Target, an antibiotic biosynthesis monooxygenase from Gammaproteobacteria: MYVVANRVPVAAEWHDAFEERFRARAGQVDLQPGFVRMEILRPDSEDGVYIVLTHWQDKAAFENWVGSDDFKIAHQNPLPKEAFTGPGKLERHTAIIVSEKS

Starting binder, a nanobody (VHH): ELQLVESGGGLVQAGGSLTVSCAASGFAVSKNFVGWSRQAPGKERELVAMIYSPSFIDYADTVEGRFTISRDNAKNTLYLQMNSLKPEDTAMYYCVAVLPDGPSRPYGEYDYWGQGTQVTVSG

The two are predicted to dock like this:
Amino acid sequence: MYVVANRVPVAAEWHDAFEERFRARAGQVDLQPGFVRMEILRPDSEDGVYIVLTHWQDKAAFENWVGSDDFKIAHQNPLPKEAFTGPGKLERHTAIIVSEKS
Amino acid sequence: ELQLVESGGGLVQAGGSLTVSCAASGFAVSKNFVGWSRQAPGKERELVAMIYSPSFIDYADTVEGRFTISRDNAKNTLYLQMNSLKPEDTAMYYCVAVLPDGPSRPYGEYDYWGQGTQVTVSG
């Protein structure tokens, strides 16, 4: 499992708008080949960041998403620069140990 | 007429720093996916960094934590700040762009390329 965490520092007055963009979007990433799941993680602290967490079957599935028309549609009209208190930080991991409730 | 013109390359000692620039004309860096790709002699081109949006910036694993991509929308210019340079960073550095409203492209392929600026890290 290939796991991508995009850490996004969102300005406080833009939290609702940021979350709404994910609720309003029409299944674009959810339909990509090799997509497993997405979670939008809201920080519990005032100085925390959002995490857009996606799970993919492999690295190629994520890269095919970034190259897709649906990715371009999702990113061609971003929130304005003022919505963010800093740049996004994209982190990539391979899940090597997975434990689930039986 | 879309053009990407890189500058600021040169010779630098290992552990040093260098900033390369890309002046864009014919499109706005603020409205397109912009970044840097590099090619070392005898090697394949590789992504260095891409800005897809203010909230989605991708770096190659080999440069993460050492390189910073940025843009100045008023000057229509893209920058790459390179710190803690290593001999393996020696390459031709290309400014690249992808049009968001253009056709899909495989990861690591771009609509536009500059002519490149050479960065050589010695030591």

The site combined a largely helical stretch of the target, F62 to H75, with strand residues N6, V8, L90 and R92 and loop residues including P78, F84 and G88. The nanobody's CDR2 reached across all three, its CDR1 residue F33 rested on target F71, K72 and H75, and its CDR3 followed the helical stretch. Numbering is sequential along each chain rather than by an antibody scheme. All structures and outcomes here were computed, not measured, and real binding may differ.

Each step mutated the current lead, initially the starting design. Step 1, Y52R+S55I, was a predicted loss for binding. Both new CDR2 residues kept the old partners: target V66 and F71 for R52, and target N6, V8 and F84 for I55. Their neighbours S53, P54 and F56, however, lost contact with target P78, F84 and H75, respectively. A charge against hydrophobic residues, or extra bulk at 55, may have unsettled the loop.

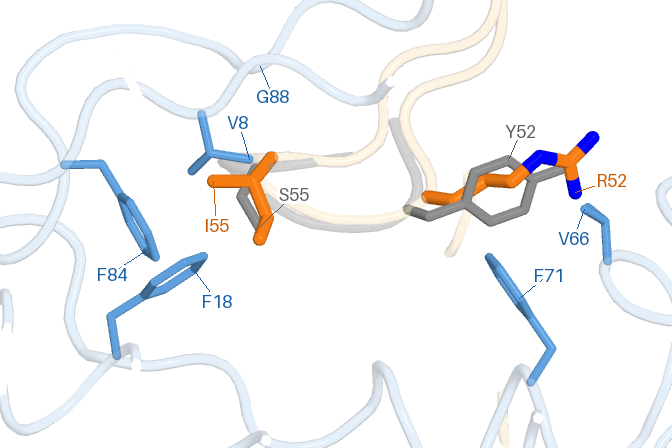
S55I and Y52R near target V8, V66, F71 and F84, with old side chains gray, new ones orange and target residues blue. In every panel, a dashed line is a polar contact in that particular model; the text counts only contacts that most of the models share.

In step 2, F33W+Y107F made predicted binding weaker. The larger W33 kept target F71 and K72 but lost H75. In CDR3, F107 still lay against target E63 and V66, but lacked the hydroxyl for tyrosine's hydrogen bond to target R92. Either loss could have mattered.

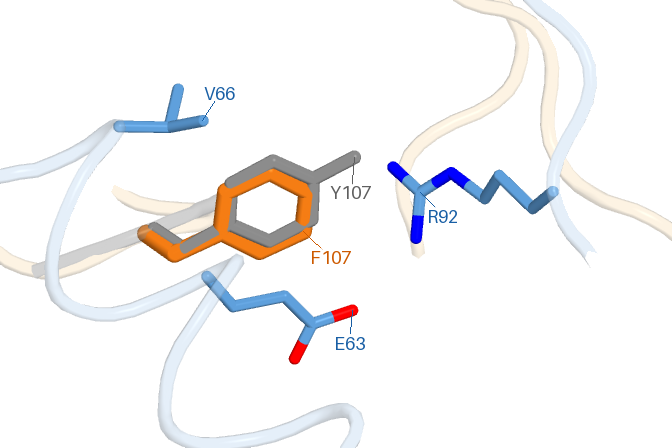
Y107F beside target E63, V66 and R92.

With A28T+Y107P in step 3, the modelled affinity fell. Binder position 28 had no stable target contact before or after, so suspicion fell on the proline, which kept target E63 but gave up both V66 and the bond to R92.

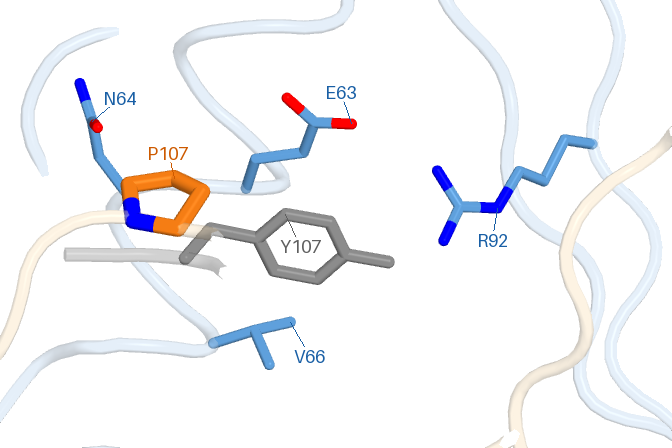
Y107P beside target E63, N64, V66 and R92.

Step 4, Y52Q+Y107H, was a large predicted loss. Both tyrosines had leaned on target V66, and smaller polar replacements plausibly covered it less well. The variant could not be placed reliably, so its contacts were unknown.

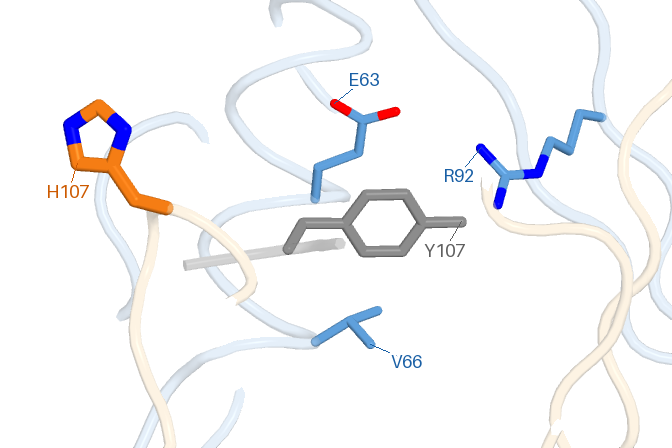
Y107H, overlaid on the earlier design's pose, with target E63, V66 and R92.

In step 5, D58Y+S104A made computed binding much weaker. D58 in CDR2 had touched target L90 and formed a salt bridge with target R92, whereas tyrosine only grazed them. That arginine now engaged binder D61 and the Y59 backbone, and lost its bond to binder Y107. In CDR3, A104 kept a backbone hydrogen bond to target D69 but lost serine's packing against target S68 and D69.

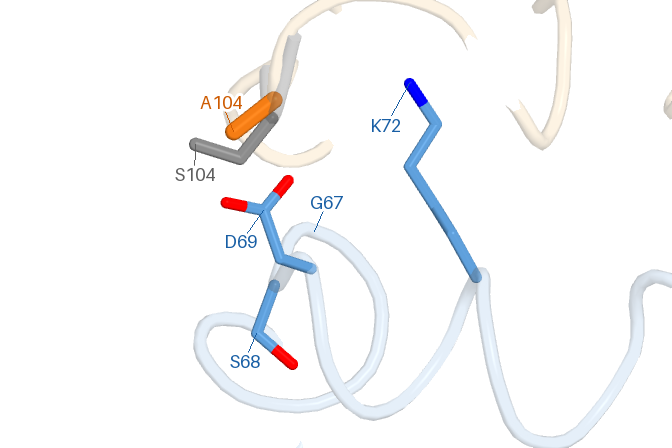
S104A among target G67, S68, D69 and K72.

With P54M+F56I in step 6, expected affinity fell sharply. The binder's F56 ring had nestled among target F62, F71, H75 and L90, of which isoleucine reached only H75. M54 traded target P78 for K81 while keeping the backbone bond to target G88. An underfilled hydrophobic pocket seemed the likelier problem.

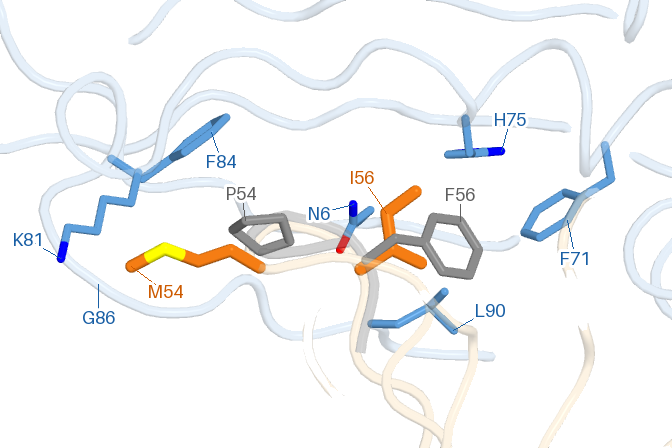
P54M and F56I with target F71, H75, K81, F84 and L90.

Step 7, Y52R+D101L, was a heavy loss for modelled binding. No trustworthy pose emerged to explain it. Arginine again replaced a ring suited to target V66 and F71, while D101 in CDR3 had made no lasting target contact, though it might have supported the loop's shape.

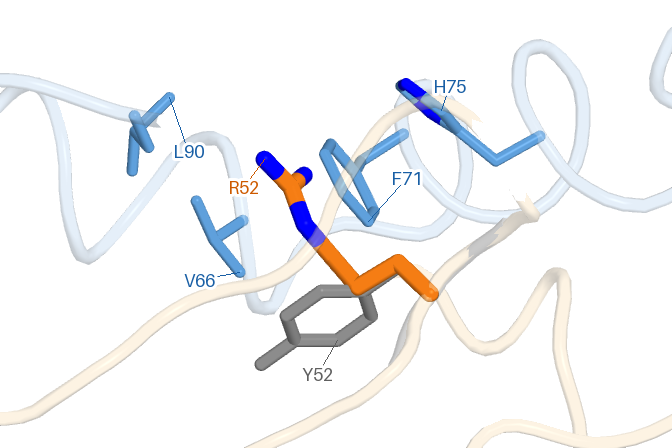
Y52R, overlaid on the earlier design's pose, with target V66, F71, H75 and L90.

In step 8, S53T+S55A made predicted binding stronger. T53, with its extra methyl, kept target P78 and added H75. A55 preserved the packing against target V8 and F84, along with the bond to target N6, which used the binder's backbone and needed no hydroxyl. Small, less polar side chains apparently suited this greasy patch, and the variant became the current lead.

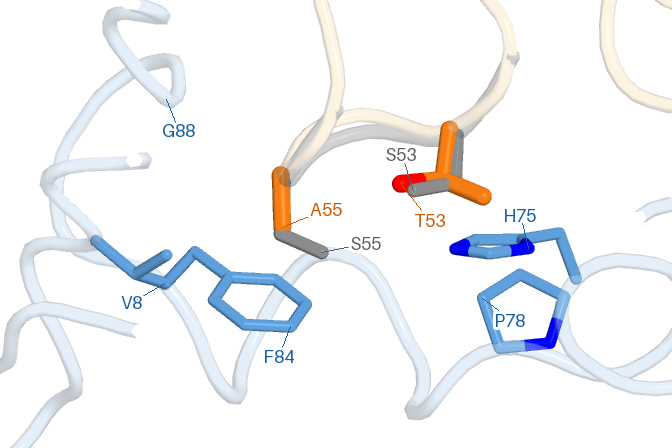
S55A and S53T with target V8, H75, P78 and F84.

With D58Y+P103E in step 9, computed affinity fell. E103 in CDR3 kept proline's backbone bond to target K72. Y58 touched target R92 but could not pair with its charge, and lost target L90. As in step 5, the arginine switched from binder Y107 to Y59 and D61, pointing to the shared D58Y.

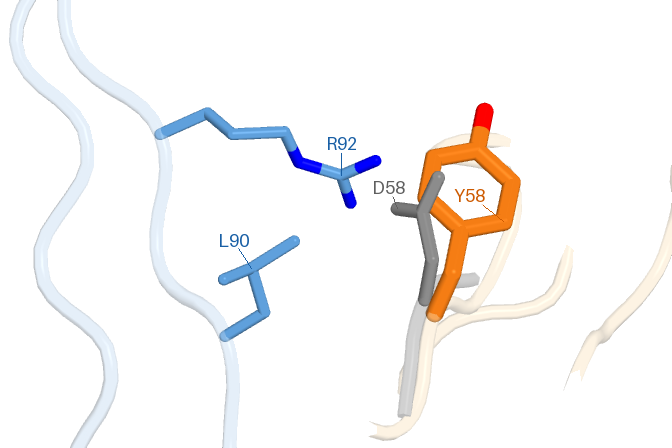
D58Y beside target L90 and R92.

Step 10, F33R+Y52V, was a major predicted loss. It removed aromatic rings that had both contacted target F71, leaving a charged chain and a short branched one. Lost hydrophobic cover was a reasonable guess, but the pose was too uncertain to confirm it.

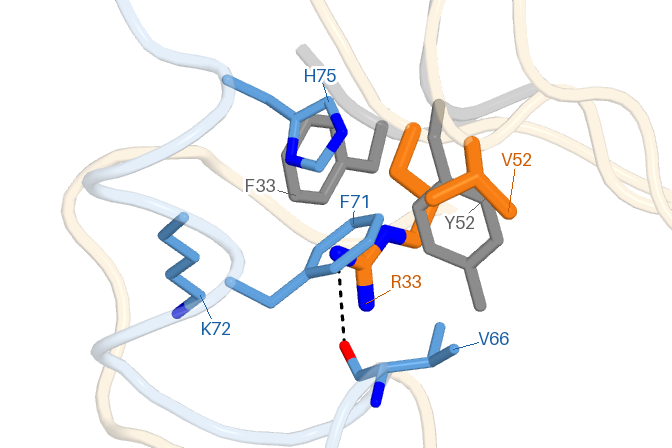
F33R and Y52V with target V66, F71, K72 and H75.

In step 11, P54I+P100M made modelled binding stronger. I54 retained target F84 and the backbone bond to target G88. In CDR3, the longer M100 kept target Q76 and also reached K72, whose hydrocarbon stem can suit methionine. Binder S104 gained a hydrogen bond to target D69, although binder A55 slipped off target V8. New packing or freedom from proline's constraints could have helped, and both mutations joined the current lead.

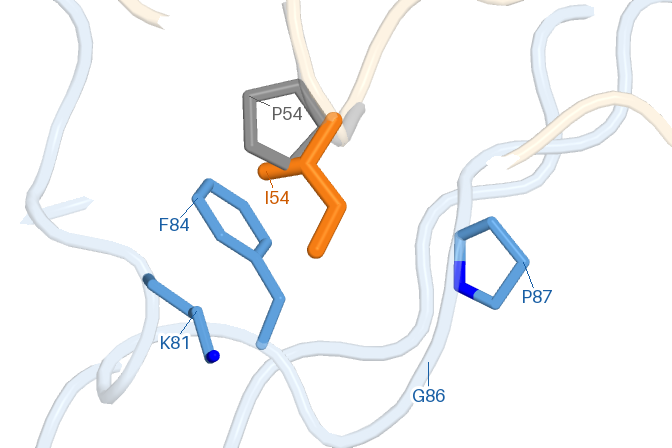
P54I beside target K81, F84, G86 and P87.

With T53I+Y107Q in step 12, predicted affinity dropped. I53 held the same target residues as threonine, H75 and P78. Q107 kept target E63 but lost V66 and the R92 bond, suggesting that a polar group could not stand in for tyrosine without the ring's bulk and reach.

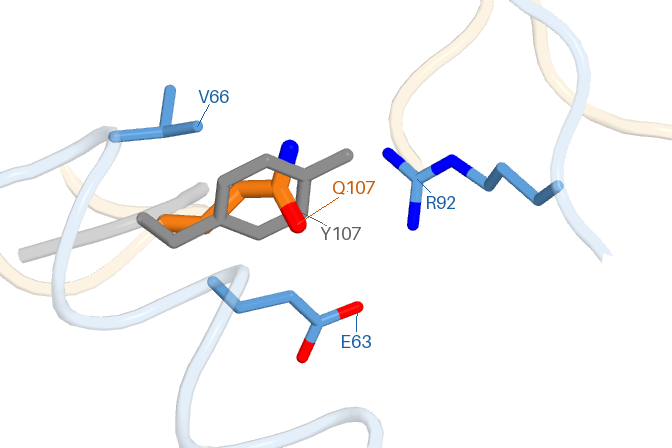
Y107Q beside target E63, V66 and R92.

Step 13, F56G+V98T, was a large computed loss for binding. Binder position 98 only brushed target K72 either way. Glycine at 56 surrendered the ring's contacts with target F62, F71 and L90, probably leaving the pocket empty and CDR2 floppier.

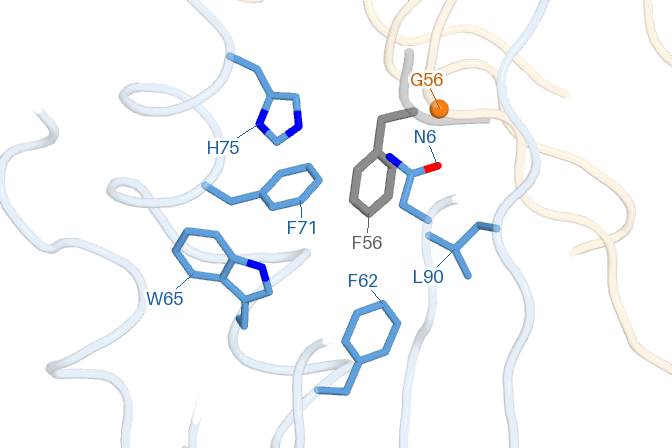
F56G with target N6, F62, W65, F71, H75 and L90.

In step 14, A55T+D58Q made expected binding far weaker. T55 regained target V8, but binder T53 lost target P78. Neutral Q58 stayed against target L90 without the salt bridge, and target R92 again left binder Y107. Its new salt bridges to binder D61 and E64 apparently did not compensate.

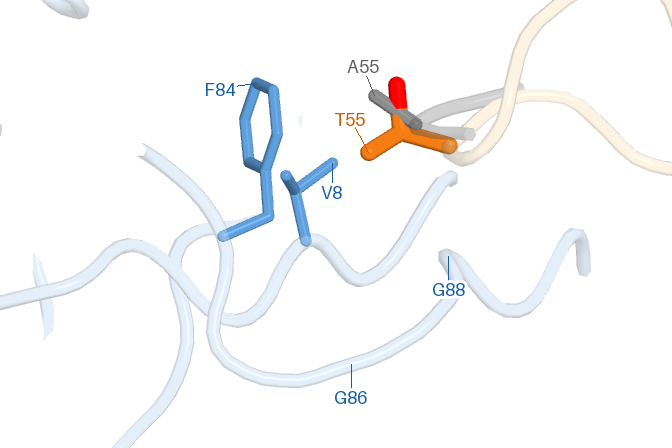
A55T among target V8, F84, G86 and G88.

With G102K+S104A in step 15, modelled affinity rose. K102 kept glycine's backbone bond to target K72 and added no contact. A104 gave up serine's hydroxyl but bonded to target D69 through its backbone, packed against target S68 and D69, and newly touched target K72. Binder I54 also picked up target P87. Neither mutation could be credited alone, and both entered the current lead. The result hinted that D58Y had been the trouble in step 5, though the background differed.

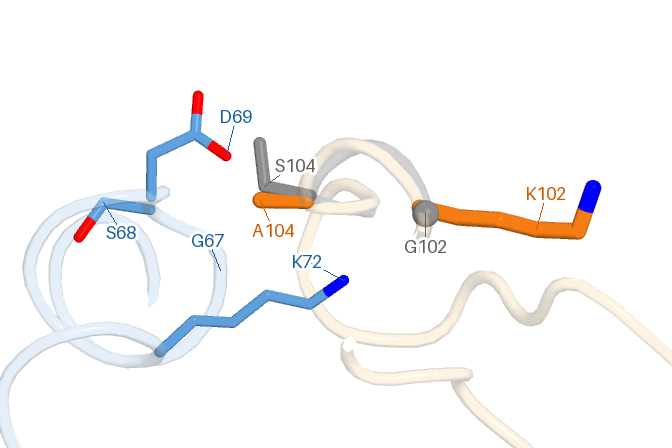
S104A and G102K with target G67, S68, D69 and K72.

Step 16, M100Q+Y107R, was a predicted loss for binding. Q100 preserved methionine's contacts with target K72 and Q76. R107 formed a salt bridge with target E63, but lost target V66 and put a positive charge near target R92 in place of a hydrogen bond. Those costs may have outweighed the new ion pair.

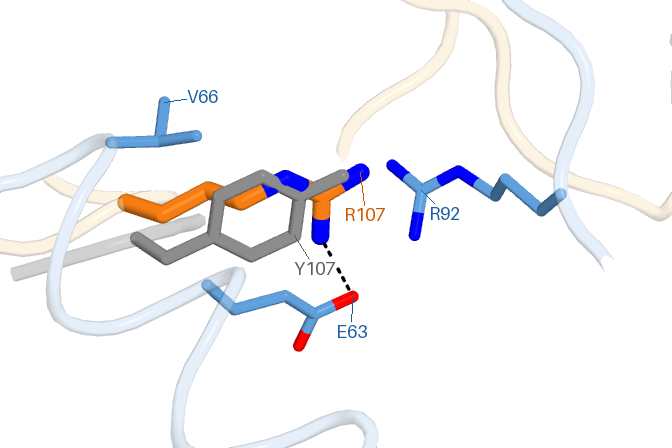
Y107R beside target E63, V66 and R92.

The best design overall came from step 15 and carried S53T+P54I+S55A+P100M+G102K+S104A. It was predicted to bind far better than the start, with a confidently modelled interface.

Final binder: ELQLVESGGGLVQAGGSLTVSCAASGFAVSKNFVGWSRQAPGKERELVAMIYTIAFIDYADTVEGRFTISRDNAKNTLYLQMNSLKPEDTAMYYCVAVLMDKPARPYGEYDYWGQGTQVTVSG

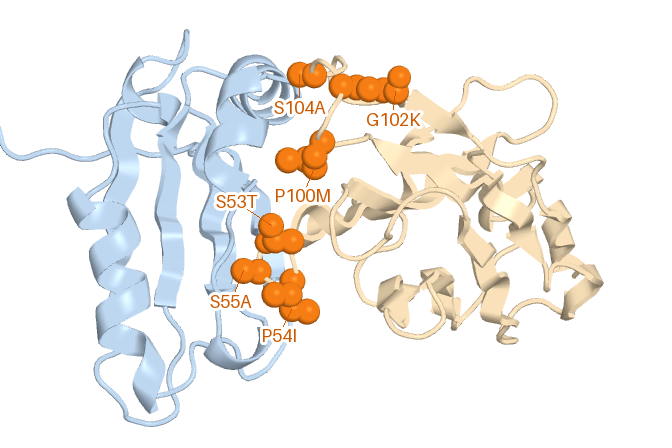
The whole final complex, with the target pale blue, the binder pale orange and side chains that differ from the start as orange spheres.

Because mutations came in pairs, the preferences of individual positions are inferences. The predictions favored an aromatic core on the binder: F33 and Y52 around target F71, F56 among target F62, F71 and L90, and Y107 across target E63 and V66. They also favored holding target R92 with both the binder's D58 carboxylate and its Y107 hydroxyl.

Around that core, they favored modest, mostly nonpolar side chains: T53 against target H75 and P78, I54 and A55 against target F84, and M100 and A104 against target K72. Backbone hydrogen bonds tied CDR2 to target N6 and G88, and CDR3 to target D69 and K72, which may explain why binder position 102 accepted lysine. They argued against shrinking or charging the aromatic anchors, neutralizing binder D58, or placing a positive charge beside target R92.